The target is a MmcQ/YjbR family DNA-binding protein from Pseudoramibacter alactolyticus: MKDLRRQVEVWLAAENGDAPEYLWAKFPNHAVFRRKDNRKWYALVAEVPREKLGLAEKAPVPVLVVKCEPFLKDLLLEMPGYRPAYHMNKEHWITVLLDGSVPFEKIVEHLAMSRELAGGKK

The starting design is a 67-residue minibinder: QRRLSLTEALDEVRRNPPLRRVARARRRLRRGEVGPDADEDDVNEVRKALSPGDEERLREIARRAAQ

Co-folded model of the target and the binder:
């Protein structure tokens, strides 16, 4: 069984030197990642009940929530493994399921795009 | 079908005005800008932009981008 959440966290530490921040005592599994240079958030990793994502099953699933270009977001929402943003602004963020439906290489592309988008004031 | 990077997928939509129109229309529907309280004429304009052929082309791009 893959642990994609761990893979994401290991990758973020190795590539960006970014560590998780736990900002809410009520949500101890919500890990926030922000850019060191401007402190803007670019990723949220959490365990979310599938029902809160509009899915049929109840069991929790790990998710990655990232910034995404709005046109690309709209494209991807039609695809398996993508849901409207959990917790974050739905216009500029998208939820990626960390259940294997989205390959890790694509998850890395999402992390890189999100970090880039967090760098500019647009 | 050949996979697309996220950047390649975005570029493909950006350089194709009909696909941009369909993508914009779907975004408006999701945001509720044409929800139950919307003017009927606005709802009809958004639905006209949702060409089945162009929607399928967008779905194809999305599939390649998600691989």
């Amino acid at each position: 069984m893959k642990d994609l959440r761990r893979q994401v966290e290991v990758w973020l530490a190795a590539e960006n030197g970014d560590a998780p921040e736990y900002l809410w005592a009520k949500f101890p599994n919500h890990a926030v990642f922000r850019r060191k240079d401007n402190r803007k958030w670019y990723a949220l990793v959490a365990e979310v009940p599938r029902e809160k994502l509009g899915l049929a099953e109840k069991a929790p699933v790990p998710v990655l929530v990232v910034k995404c270009e709005p046109f690309l977001k709209d494209l991807l929402l039609e695809m398996p493994g993508y849901r409207p943003a959990y917790h974050m602004n739905k216009e500029h963020w998208i939820t990626v399921l960390l259940d294997g439906s989205v390959p890790f290489e694509k998850i890395v592309e999402h992390l890189a795009m999100s970090r880039e988008l967090a760098g500019g004031k647009k | 079908q050949r996979r697309l990077s996220l950047t390649e997928a975005l570029d493909e939509v950006r350089r194709n005005p009909p696909l941009r129109r369909v993508a914009r229309a779907r975004r408006r529907l999701r945001r509720g800008e044409v929800g139950p309280d919307a003017d009927e004429d606005d709802v009809n304009e958004v639905r006209k932009a949702l060409s089945p052929g162009d929607e399928e082309r967008l779905r194809e791009i999305a599939r390649r981008a998600a691989q």

The site centers on a helical stretch of the target, where hydrophobic Phe71, Leu72 and Leu75 lie among acidic Asp74 and Glu78. It extends to loop residues Glu69, Met79 and Glu91, and to helical Lys106, Glu109 and His110. The binder meets it mainly with helices 1, 2 and 4. Below, every change is in the binder, and every residue numbered above 67 is the target's. All structures and outcomes come from prediction, and real binding may differ.

How do S5T, A23L, E55R and E56A affect the starting design?

Result: Predicted affinity rises sharply, and this design becomes the current lead. In helix 2, Ala23 touches only target Phe71, whereas the longer Leu23 also reaches Asp74 and Leu75. Binder Val13 and Arg20 join in against Phe71, although Arg26 and Arg30 lose salt bridges to Glu78. Position 5 still only grazes the target, and 55 and 56 make no lasting contact. Better hydrophobic packing is a plausible cause, but no change is tested alone.

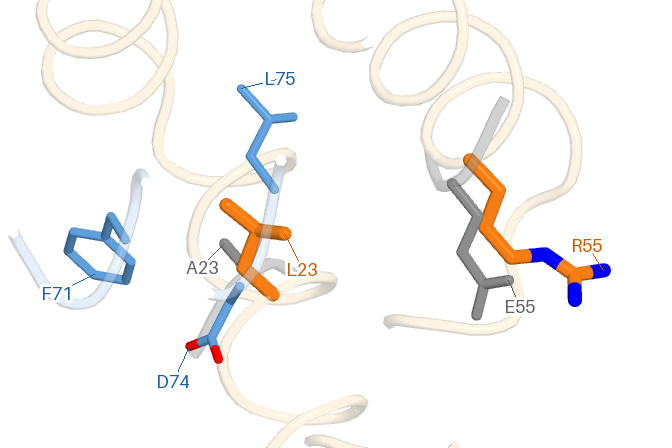
A23L and E55R, with old side chains gray, new ones orange, and target Phe71, Asp74 and Leu75 blue. Dashes in these pictures mark polar contacts in a single prediction; the description keeps to bonds found in a majority of the models.

What happens when the current lead takes L6H, A9F, R27N and A65Y?

Result: The design is strongly disfavored by the calculation, which finds no reliable binding arrangement. In the lead, Leu6 of helix 1 nestles among target Leu72, Lys106, Glu109 and His110, and Arg27 pairs with Asp74. A polar histidine may suit that niche poorly, while aromatic rings at 9 and 65 may crowd the interface.

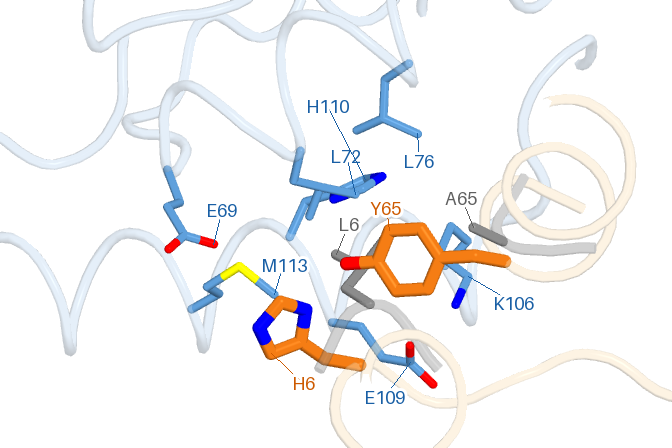
L6H and A65Y near target Leu72, Lys106, Glu109 and His110.

What does R26L do in helix 2?

Result: It comes out ahead in the prediction and is carried forward as the current lead. Leucine rests against target Glu78, as arginine did. Meanwhile, binder Arg30 and Arg55 gain salt bridges to Glu78, and Arg30 hydrogen-bonds to the Asp74 backbone. Removing one positive charge may let other arginines approach this acidic patch more closely.

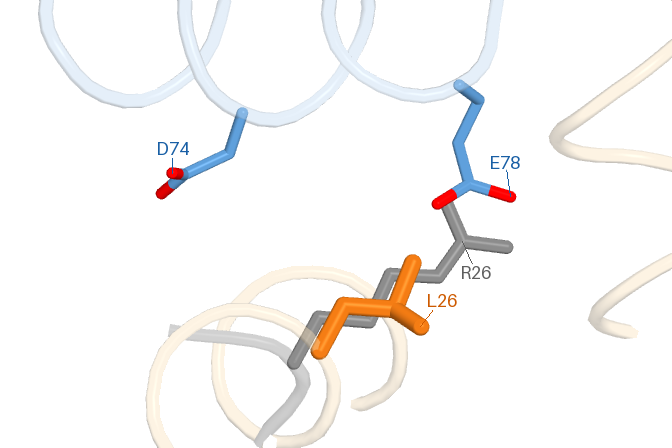
R26L beside target Asp74 and Glu78.

How does V22A, in the same helix, compare?

Result: Predicted affinity is about level, so the lead keeps Val22. Neither side chain holds a contact with the target. Binder Arg24 picks up Phe71 and Arg27 pairs with Glu91, without evident benefit.

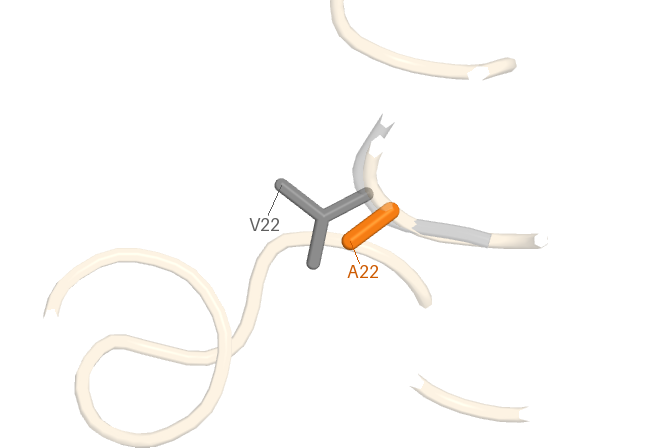
V22A, with no target residue near enough to draw.

What follows from T5S, R14I, L23A and L26Y?

Result: The design falls far behind in the prediction, and the binder shifts on the target. Ile14 cannot keep arginine's salt bridge to Glu69, Ala23 retains only Phe71, and Tyr26 lies against Asp74 instead of Glu78. Binder Arg55 also loses Glu78. These losses probably add up.

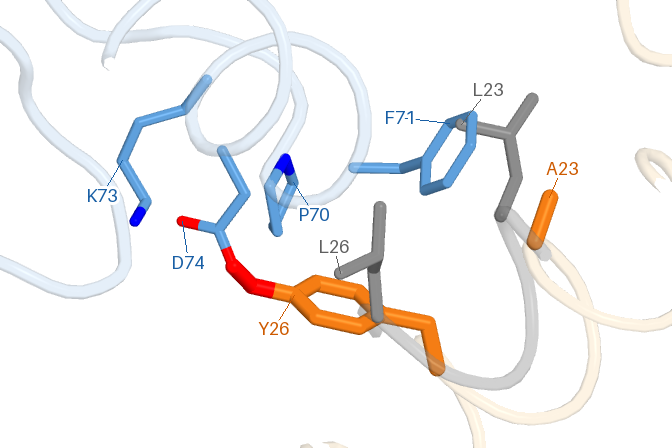
L23A and L26Y near target Phe71 and Asp74, with the old binder overlaid on the new pose.

How do R3N, L23V, R31K and A62R fare together?

Result: They are predicted to destabilize the complex greatly. Asn3 gives up a salt bridge to target Glu109, and Lys31 barely reaches Glu91, arginine's former partner. Val23 keeps leucine's partners. In helix 4, Arg62 adds Glu78 to alanine's contacts with Leu75 and Met79, but Arg55 loses its bridge there. A long, charged side chain may fit this hydrophobic spot badly.

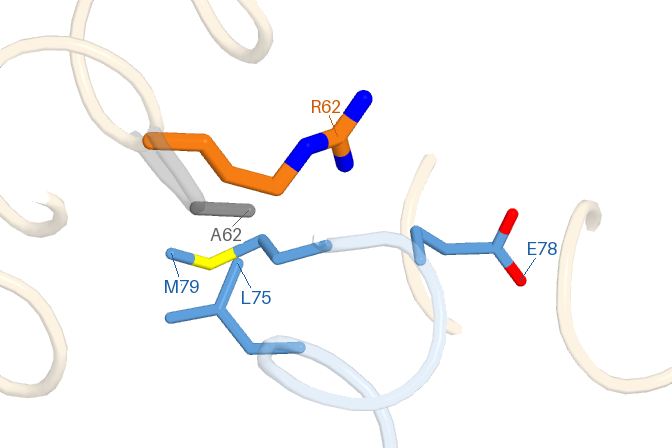
A62R beside target Leu75, Glu78 and Met79.

What is the effect of R20G, L23A, L26N and R55L?

Result: Predicted affinity falls steeply. Gly20 and Ala23 both let go of target Phe71, Asn26 only brushes Glu78, and Leu55 cannot form a salt bridge with it. The unchanged Arg30 loses Asp74 and Leu77, suggesting that much of helix 2 loosens.

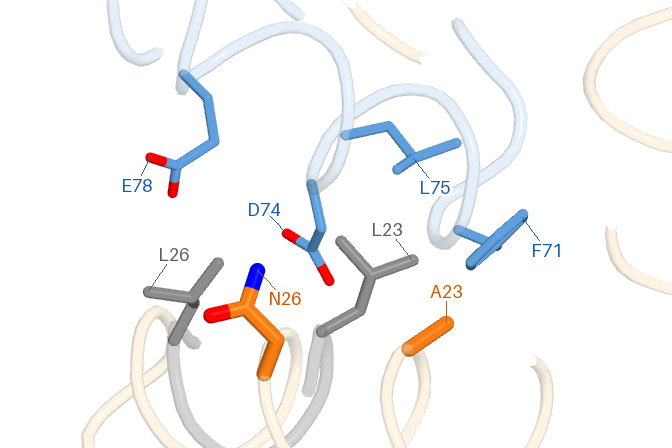
L23A and L26N near target Phe71, Asp74, Leu75 and Glu78.

Where do R14H, A65L, A66E and Q67W leave the design?

Result: It underperforms badly in silico. The terminal Trp67 covers target Leu72, Leu76, Lys106, Glu109 and His110, much the same surface that binder Leu6 uses, and Leu6 loses Lys106. His14 loses the Glu69 salt bridge, Leu65 the backbone hydrogen bond to Lys106, and Glu66 the contact with Met79. The tryptophan may be competing with an existing anchor.

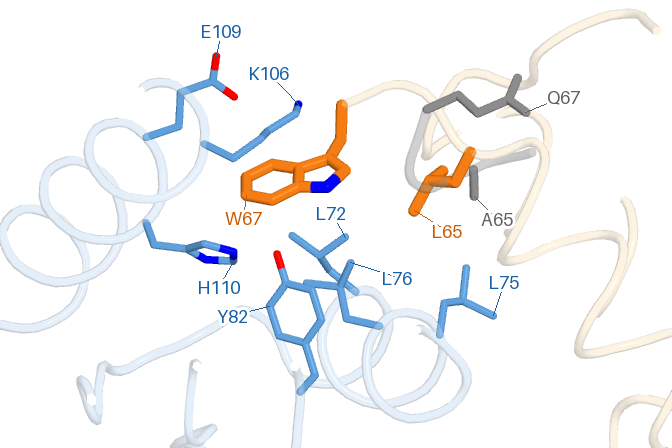
Q67W and A65L near target Leu72, Lys106 and His110, with the old binder overlaid on the new pose.

What about R3H, L58M, A65Y and A66S?

Result: The calculation disfavors them by a wide margin. Tyr65 adds packing against target Leu76, Met79 and Lys106, plus hydrogen bonds to Tyr82 and His110, and Met58 reaches Glu78 as well as Leu75. However, binder Arg55 and Arg59 lose their salt bridges to Glu78, His3 trades the Glu109 bridge for a hydrogen bond to Lys106, and Ser66 hardly meets Met79. The new contacts apparently cannot repay these losses.

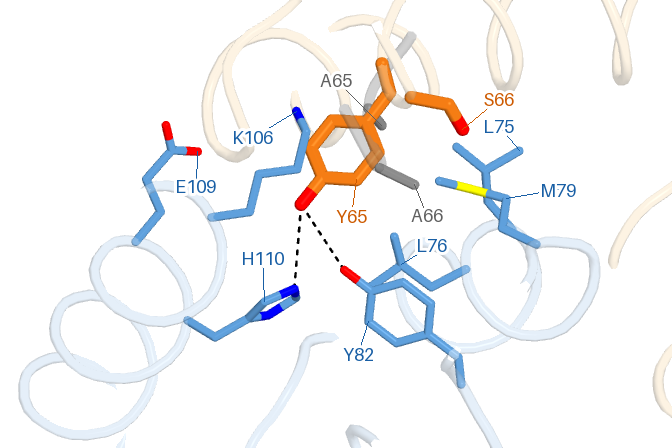
A65Y and A66S near target Leu76, Met79, Tyr82 and His110.

What does reversing a charge with R63E do in helix 4?

Result: The prediction is essentially unchanged, and the lead keeps Arg63. Both side chains lean on target Met79, so this contact probably depends on their carbon stems more than their charge. Binder Arg59 switches from Glu78 to Met79.

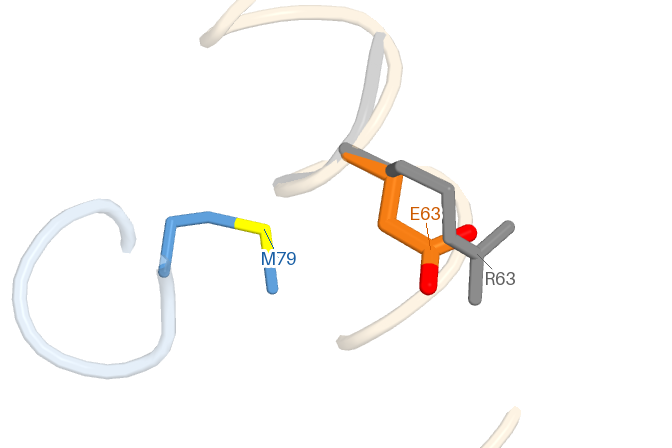
R63E beside target Met79.

How does the lead respond to R3L, R30G, R63G and A66G?

Result: Predicted affinity drops a long way. Leu3 loses target Glu109, and Gly30 abandons Asp74, Leu77 and Glu78. The glycines at 63 and 66 give up firm packing on Met79, and binder Arg31 loses Glu91. Glycine's flexibility may also weaken the helices.

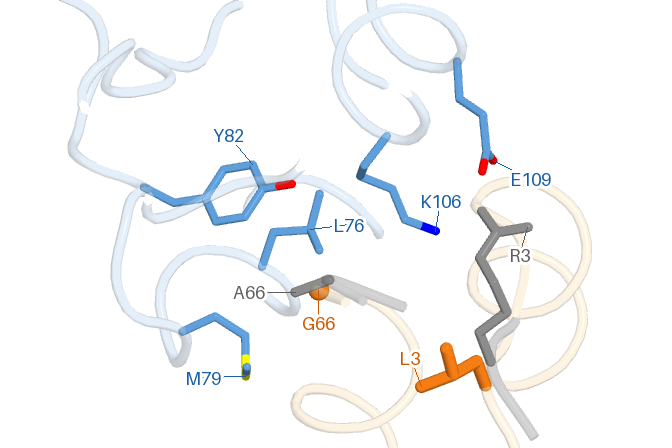
A66G and R3L near target Met79, Lys106 and Glu109.

What comes of R24Q, R27P, R30K and A65L?

Result: The design comes out far behind in the prediction, with no dependable pose. Arg27 and Arg30 both contact target Asp74 in the lead. Proline at 27 probably disrupts helix 2, and lysine offers fewer hydrogen-bonding options than arginine, though neither effect is isolated.

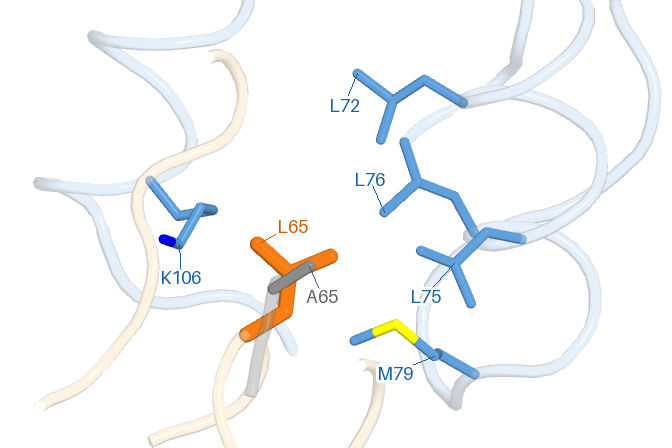
A65L near target Leu72, Leu75, Leu76 and Lys106.

How do T5V, R27G, R30H and A62V perform?

Result: They heavily underperform in silico, leaving the binder's placement uncertain. Gly27 has no side chain to offer target Asp74, and the shorter, mostly neutral His30 is unlikely to reproduce arginine's salt bridges. Branched Val62 may also sit awkwardly against Leu75 and Met79.

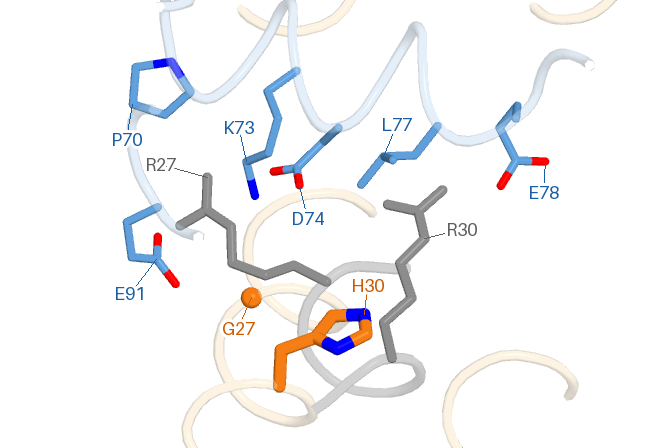
R30H and R27G near target Asp74, Glu78 and Glu91, with the variant overlaid on the lead's pose.

What happens with L23A, L26R, A65R and A66R?

Result: Predicted affinity falls sharply, and no convincing pose emerges. Positions 23 and 26 revert to their starting residues, removing the leucines that face target Phe71, Leu75 and Glu78. Arginines at 65 and 66 may additionally bring unwelcome bulk and positive charge near Met79 and Lys106.

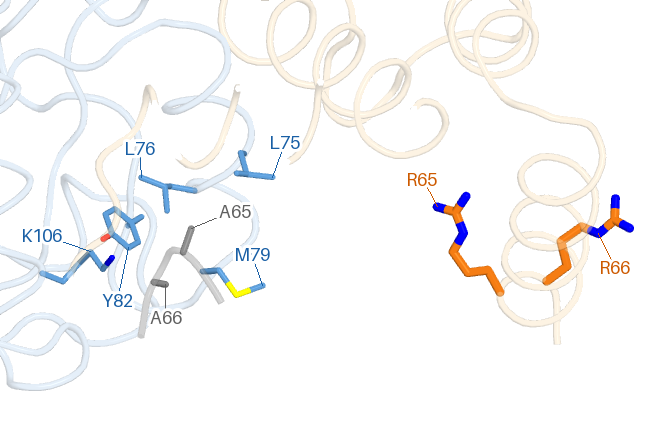
A65R and A66R near target Met79 and Lys106, with the variant overlaid on the lead's pose.

What does R30Y do by itself?

Result: It is predicted to destabilize the complex, by a clear but moderate margin. Arg30 bridges target Asp74 and Glu78, hydrogen-bonds to the Asp74 backbone and lies along Leu77. Tyrosine keeps none of this, and a new bridge from binder Arg3 to Glu105 does not compensate. The acidic patch appears to need arginine's charge and reach.

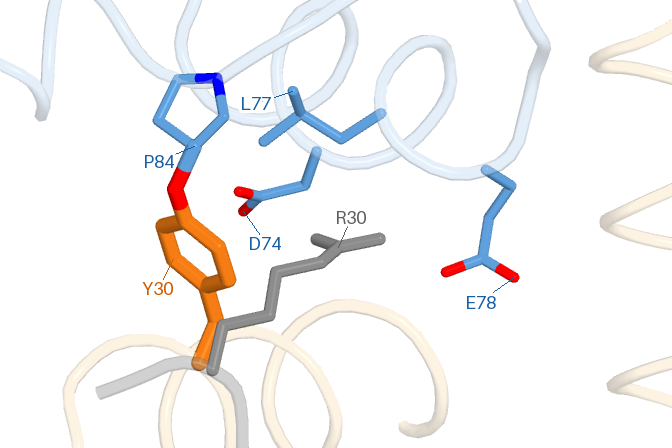
R30Y near target Asp74, Leu77 and Glu78.

How do L6A, L26F, L58F and A65G compare with the lead?

Result: They are strongly disfavored by the calculation, and the pose cannot be trusted. Ala6 is probably too short to fill leucine's niche between target Leu72 and His110. Phenylalanines may overcrowd the contacts with Glu78 and Leu75, and Gly65 may fray the end of helix 4.

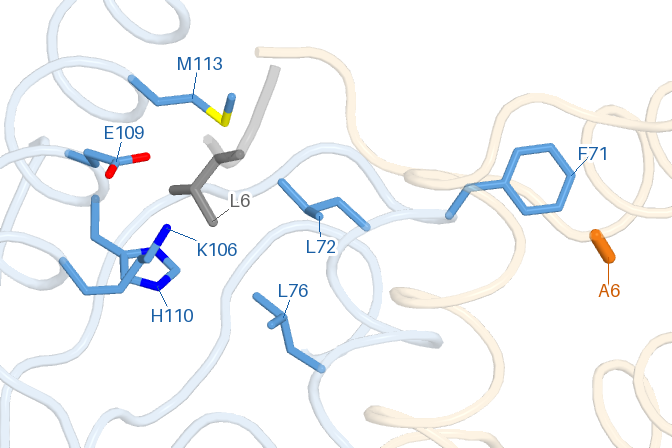
L6A near target Leu72, Lys106, Glu109 and His110, with the variant overlaid on the lead's pose.

What is the outcome of L4Q, L23Y, R59K and A62Y?

Result: The design trails far behind in silico, without a well-defined complex. Leu23 and Ala62 both press on target Leu75 in the lead, so tyrosines may simply not fit. Glutamine could in principle keep position 4's backbone bond to Lys106, and lysine retains the charge facing Glu78.

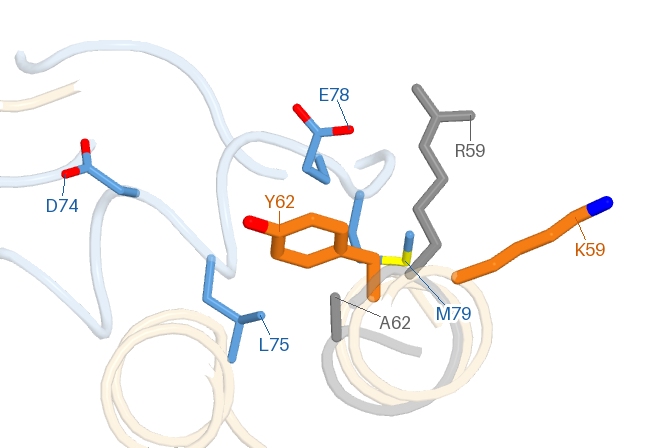
A62Y and R59K near target Leu75, Glu78 and Met79, with the variant overlaid on the lead's pose.

What do R14I, L23A, A66R and Q67A produce?

Result: Predicted affinity is much lower, and the binder is repositioned. Ile14 leaves target Glu69 for Leu75 and Met79, while Ala23 leaves the Phe71 patch and only skims Glu69 and Leu72. Arg66 and Ala67 hold no contact, and binder Arg63 loses Met79. Too few anchors seem to remain to preserve the original arrangement.

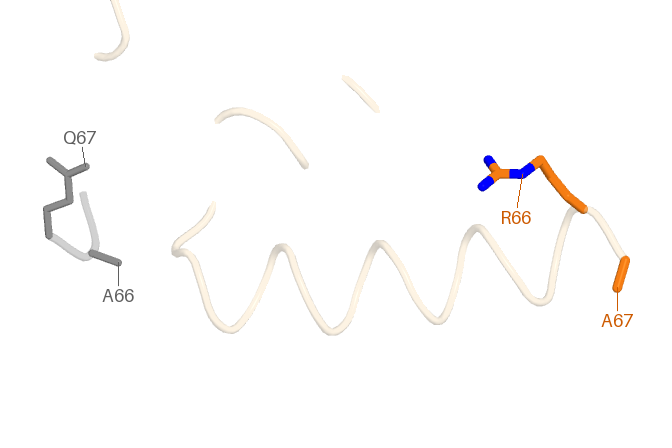
A66R and Q67A, with the old binder overlaid on the new pose and no target residue near enough to draw.

The best design overall carries S5T, A23L, R26L, E55R and E56A. It far outperforms the start in silico, and its interface is modelled with confidence.

Its sequence is: QRRLTLTEALDEVRRNPPLRRVLRALRRLRRGEVGPDADEDDVNEVRKALSPGDRARLREIARRAAQ

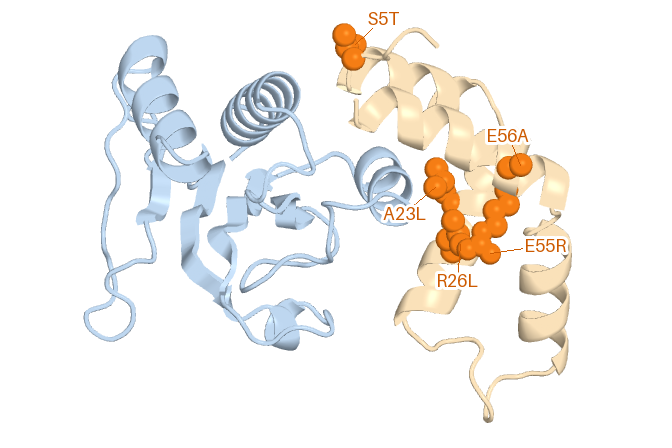
The final complex, with the target pale blue, the binder pale orange and side chains that differ from the start as orange spheres.

For this target, the predictions favor medium-sized hydrophobic side chains flanked by arginines. Binder Leu6 fills the niche by Leu72 and His110, Leu23 covers Phe71 and Leu75, and Leu58 and Ile61 also meet Leu75. Small alanines at 62, 65 and 66 suit the close approach of helix 4 to Met79 and Lys106. Around the edge, Arg30 pairs with Asp74 and Glu78, Arg55 and Arg59 with Glu78, Arg14 with Glu69, Arg31 with Glu91, and Arg3 with Glu109.

Single changes give the firmest guidance: the predictions prefer arginine to tyrosine at 30 and leucine to arginine at 26, and tolerate alanine at 22 and glutamate at 63. The remaining cautions rest on combined changes. They argue against replacing Leu6 or Leu23, putting glycine or proline in the contact helices, and adding bulk at the end of helix 4, where new contacts tend to come with losses elsewhere.